Interviewer: What surface does the binder cover?

Designer: A methionine-rich helical patch, with neighboring loops and strands, on a secreted protein from Pseudomonadota. All structures and binding outcomes here are computed predictions, not measurements.

Interviewer: The target sequence is: MKKLFLRSISLACLTSATLLASPVIANDKVVEQIDLGLELYQQGDYGAAITELEFAINDIRKMMSAGISETFPDAPSGWTATEASKGDSGAALMGGGSALTRKYTQDDGNGRMEATLMVDNPMVQGMGAMLNNPALIAAQKNMERIRIGREAGILKWVPERGNAEATLLLNGRILMQVKGRNLADPDPVVSLLRAWDLDALREKAAR

The starting minibinder, 77 residues long, is: SIEGLVRTAALYAFMAKRADEPDKKRSLKLGFFDYLNRVREAVAKQPASAFILSLLAQMNRMEVGFKKQIAEEDANQ

How does the binder fare with F to L at position 14, Q to I at 58 and G to F at 65?

Designer: It suffers a large predicted loss against the parent, the best design so far. In that parent, F14 in helix 1 rests against target G126, M127, M130 and I154, while Q58 in helix 3 hydrogen-bonds to the target's D120 backbone. The variant has no reliable placement, so its contacts are unknown.

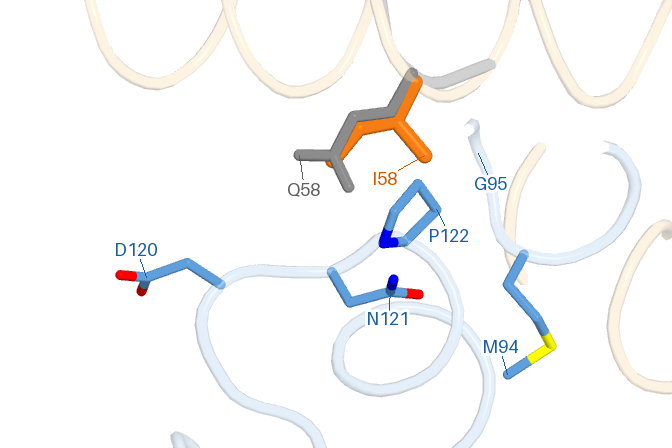
Q to I at position 58, overlaid on the parent's pose near target G95, D120 and P122, with the old side chain gray, the new orange and the target blue. Throughout, dashed lines are the polar contacts of just the one model drawn; some don't hold up in repeat predictions, and the text doesn't count them.

Interviewer: And F to L at position 14, F to E at 51 and G to F at 65?

Designer: The calculation strongly disfavors it, and the binding geometry is again uncertain. The parent's F51 and G65, in helix 3, only graze the target. Both trials shrink position 14 and enlarge 65, so either could be responsible.

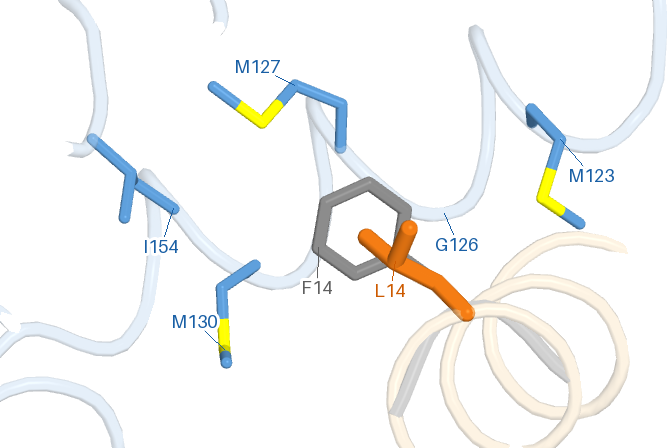
F to L at position 14, overlaid on the parent's pose near target M127, M130 and I154.

Interviewer: What about F to E at position 14, D to Q at 20 and F to S at 51?

Designer: The modelled interaction gets much weaker, with no dependable pose. The binder's loop residue D20 gives up its salt bridge to target K156, and position 14 brings charge to a greasy patch. Either could plausibly hurt.

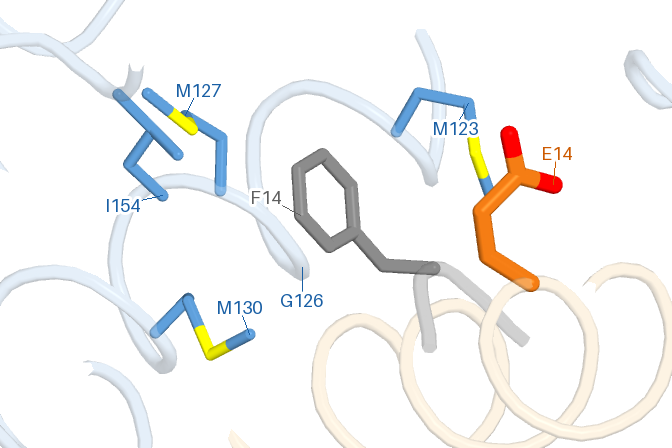
F to E at position 14, overlaid on the parent's pose near target M127, M130 and I154.

Interviewer: And F to K at position 14, R to K at 18 and L to K at 55?

Designer: That is computed to be very unfavorable, and the binder cannot be placed confidently. The parent's R18 pairs with target E165, and its L55 lies against target N121, P122 and Q125. Charging two hydrophobic contacts is probably costly, though no change is isolated.

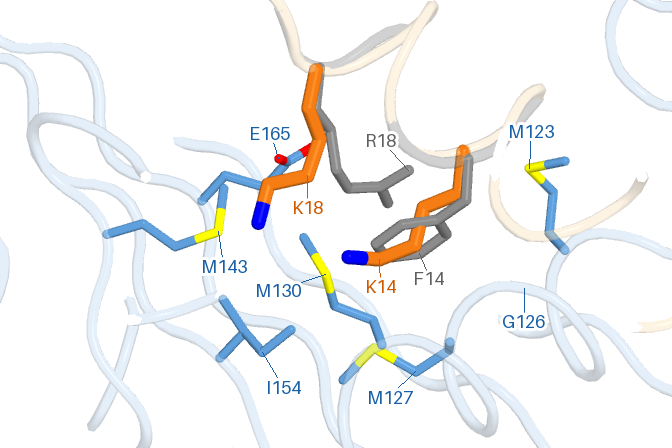
F to K at position 14 and R to K at 18, overlaid on the parent's pose near target M130, I154 and E165.

Interviewer: What does G to I at position 65 do alone?

Designer: It is predicted to diminish binding. The parent's glycine only brushes target L93, and without a trustworthy new pose, the contacts offer no explanation.

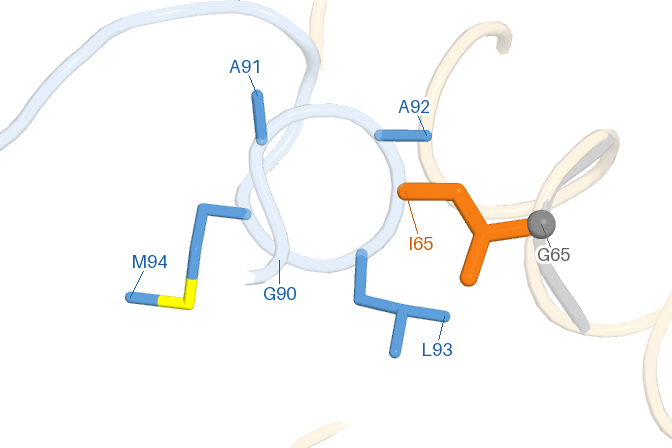
G to I at position 65, overlaid on the parent's pose near target L93 and M94.

Interviewer: How about A to L at position 10, R to M at 18 and Q to F at 58?

Designer: A large predicted gain, making this the parent. Binder L10 keeps the contact with target Q125. Binder M18 loses the salt bridge to target E165, but retains a backbone hydrogen bond to K156 and reaches M143. Binder F58 loses the hydrogen bond to target D120 and adds M123 to its contacts with G95 and P122. Extra nonpolar packing seems to outweigh the lost polar bonds, though no single change can take the credit.

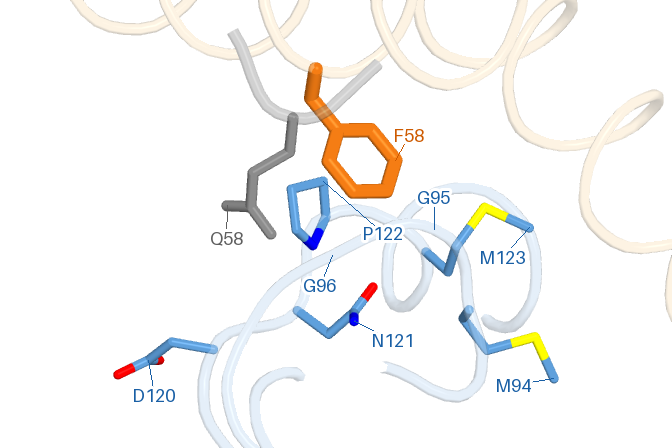
Q to F at position 58, beside target G95, P122 and M123.

Interviewer: And M to I at position 18 with F to I at 58?

Designer: The pair is heavily disfavored by the calculation and yields no convincing pose. Short, branched isoleucine may fail to reach target M143 from position 18, or to cover target P122 and M123 from 58.

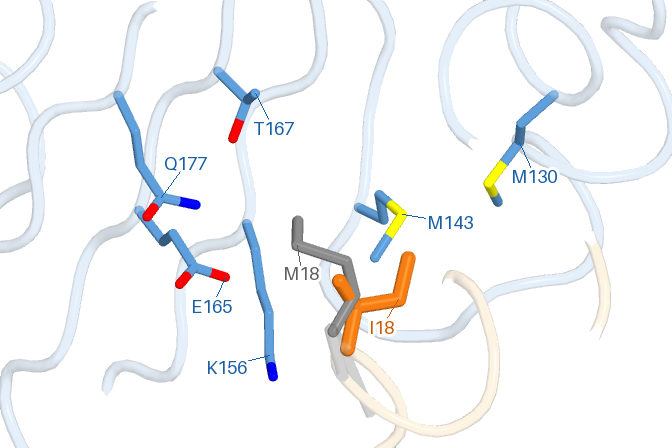
M to I at position 18, near target M143, K156 and E165.

Interviewer: What about just F to L at position 58?

Designer: The modelled interaction gets far weaker, and the placement becomes uncertain. Leucine is hydrophobic too, so target G95, P122 and M123 probably need the ring's broad, flat face.

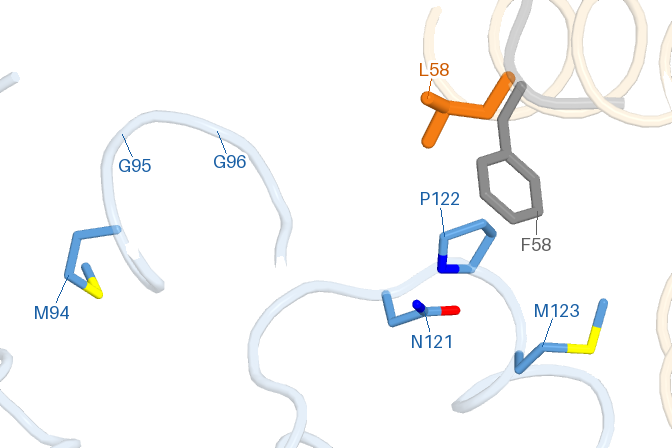
F to L at position 58, near target G95, P122 and M123.

Interviewer: And M to Y at position 15, F to L at 58 and M to I at 62?

Designer: A large predicted loss, without a reliable pose. The parent's M15 touches target M130, and its M62 touches target M123. Since the leucine alone does similar harm, this trial says little about the other changes.

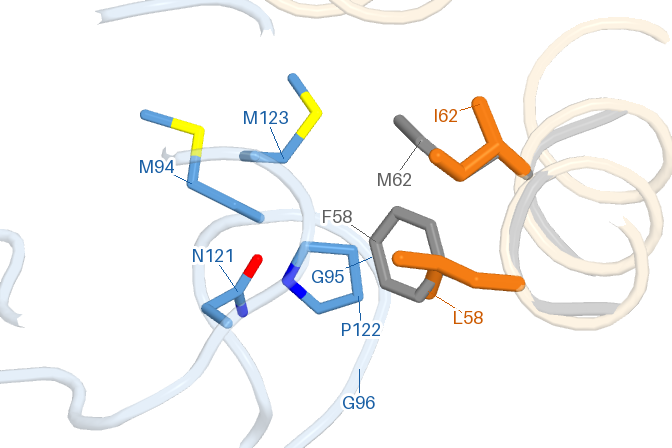
F to L at position 58 and M to I at 62, overlaid on the parent's pose near target P122 and M123.

Interviewer: What happens with L to A at position 11?

Designer: It is computed to be unfavorable. Leucine reaches from helix 1 to target A129, M130 and L136, whereas alanine meets only G126. Binder R7 gains a hydrogen bond to target Q125, apparently too little to replace that packing.

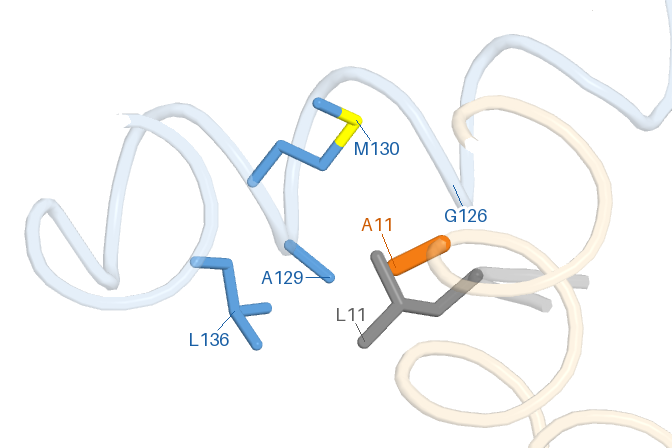
L to A at position 11, near target A129, M130 and L136.

Interviewer: And F to K at position 51 with G to I at 65?

Designer: Together they are predicted to boost binding, and both carry forward. Binder K51 makes no lasting contact, while I65 settles against target L93. Binder F58 and M62 also gain target M94, though the D20 salt bridge to target K156 goes. The same isoleucine is disfavored in the starting design, so its effect may depend on K51 or the inherited changes.

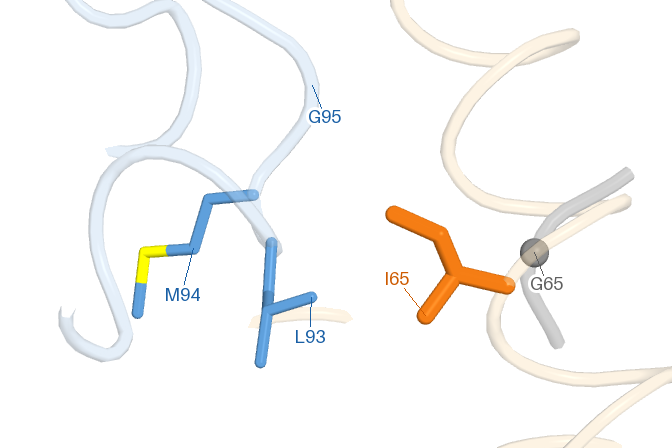
G to I at position 65, beside target L93, M94 and G95.

Interviewer: What about A to V at position 19?

Designer: The modelled interaction gets stronger, and this becomes the parent. In this loop, alanine only skims the target, while the larger valine rests on target Q140. It may also settle its neighbors: binder K17 gains a hydrogen bond to the target's L93 backbone, and binder D20 regains its salt bridge.

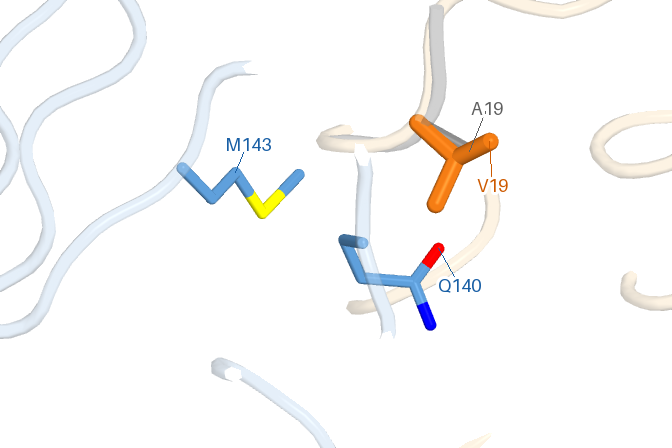
A to V at position 19, beside target Q140 and M143.

Interviewer: And D to Q at position 20, L to S at 55 and F to M at 58?

Designer: They are predicted to diminish binding sharply. Binder Q20 touches target K156 and V158 but forms no salt bridge, and binder S55 scarcely reaches target P122. Binder M58 keeps most of the ring's partners but loses target G95. Any of these could contribute.

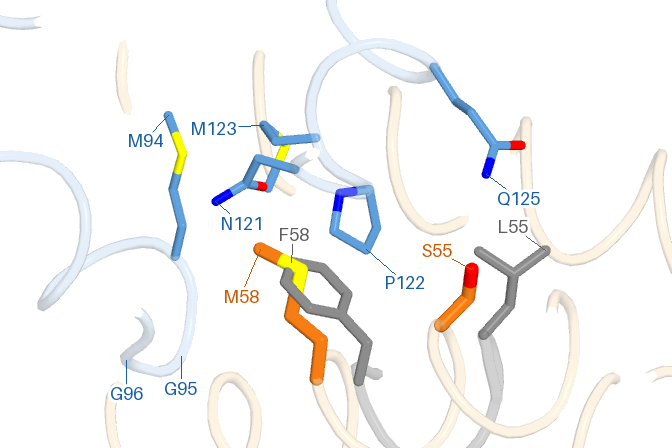
F to M at position 58 and L to S at 55, near target G95, P122 and M123.

Interviewer: How does K to V at position 17 fare?

Designer: Predicted binding is essentially unchanged, so the parent stays. Valine loses the hydrogen bond but lies against target L93 and M94, perhaps an even trade.

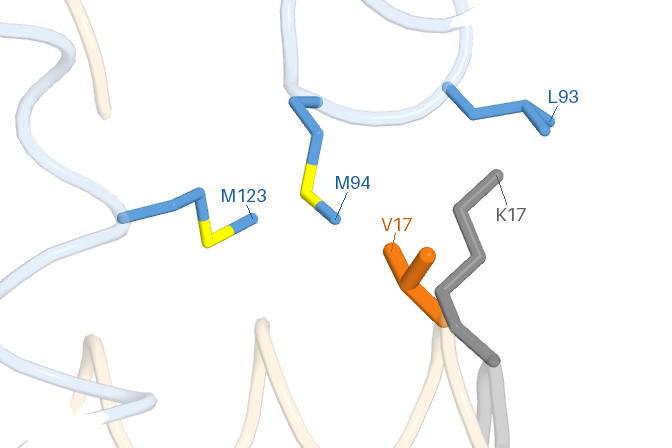
K to V at position 17, beside target L93 and M94.

Interviewer: And M to L at position 62 with I to L at 65?

Designer: The pair is computed to be about neutral and is not kept. The parent's residues both touch target G95, and its M62 also meets target M123. Neither leucine holds a steady contact, suggesting those contacts add little.

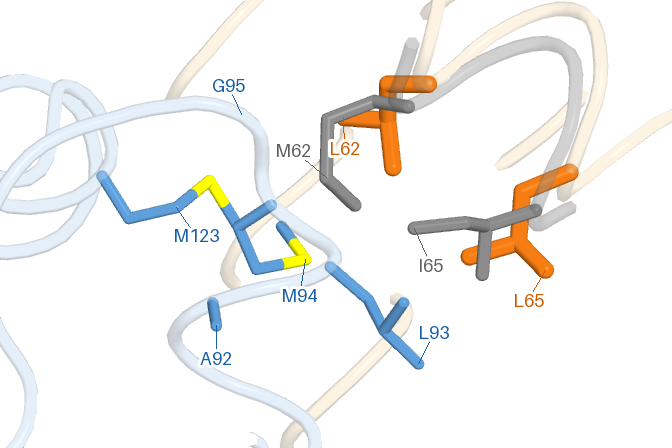
M to L at position 62 and I to L at 65, near target G95 and M123.

Interviewer: Which design is best overall?

Designer: The one carrying L10, M18, V19, K51, F58 and I65, a large predicted gain over the start with a confidently modelled interface. Its sequence is: SIEGLVRTALLYAFMAKMVDEPDKKRSLKLGFFDYLNRVREAVAKQPASAKILSLLAFMNRMEVIFKKQIAEEDANQ

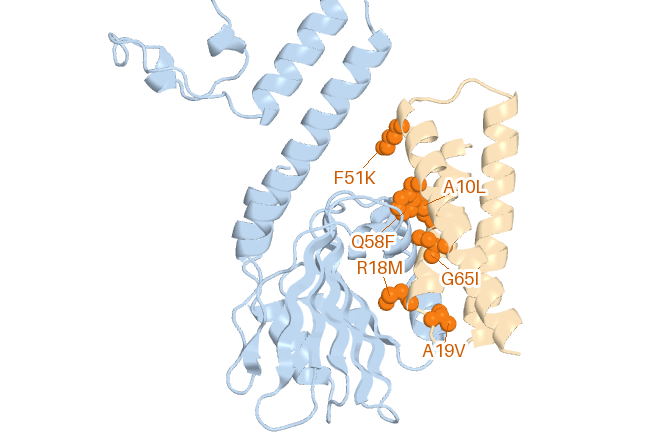
The whole final complex, with the target pale blue, the binder pale orange and side chains that differ from the start as orange spheres.

Interviewer: What does this target want from a binder?

Designer: The predictions favor broad nonpolar packing. The clearest cases are phenylalanine at position 58, over target M94, G95, P122 and M123, and leucine at 11, against target A129, M130 and L136. Binder F14, on target M127 and M130, also looks important, though it is never changed alone. At the edge, they favor valine at 19 and, less certainly, methionine at 18, leucine at 55 and aspartate at 20 facing target K156. Positions 17, 62 and 65 allow some latitude. The predictions argue against shrinking 11 or 58, and probably against placing charge at 14.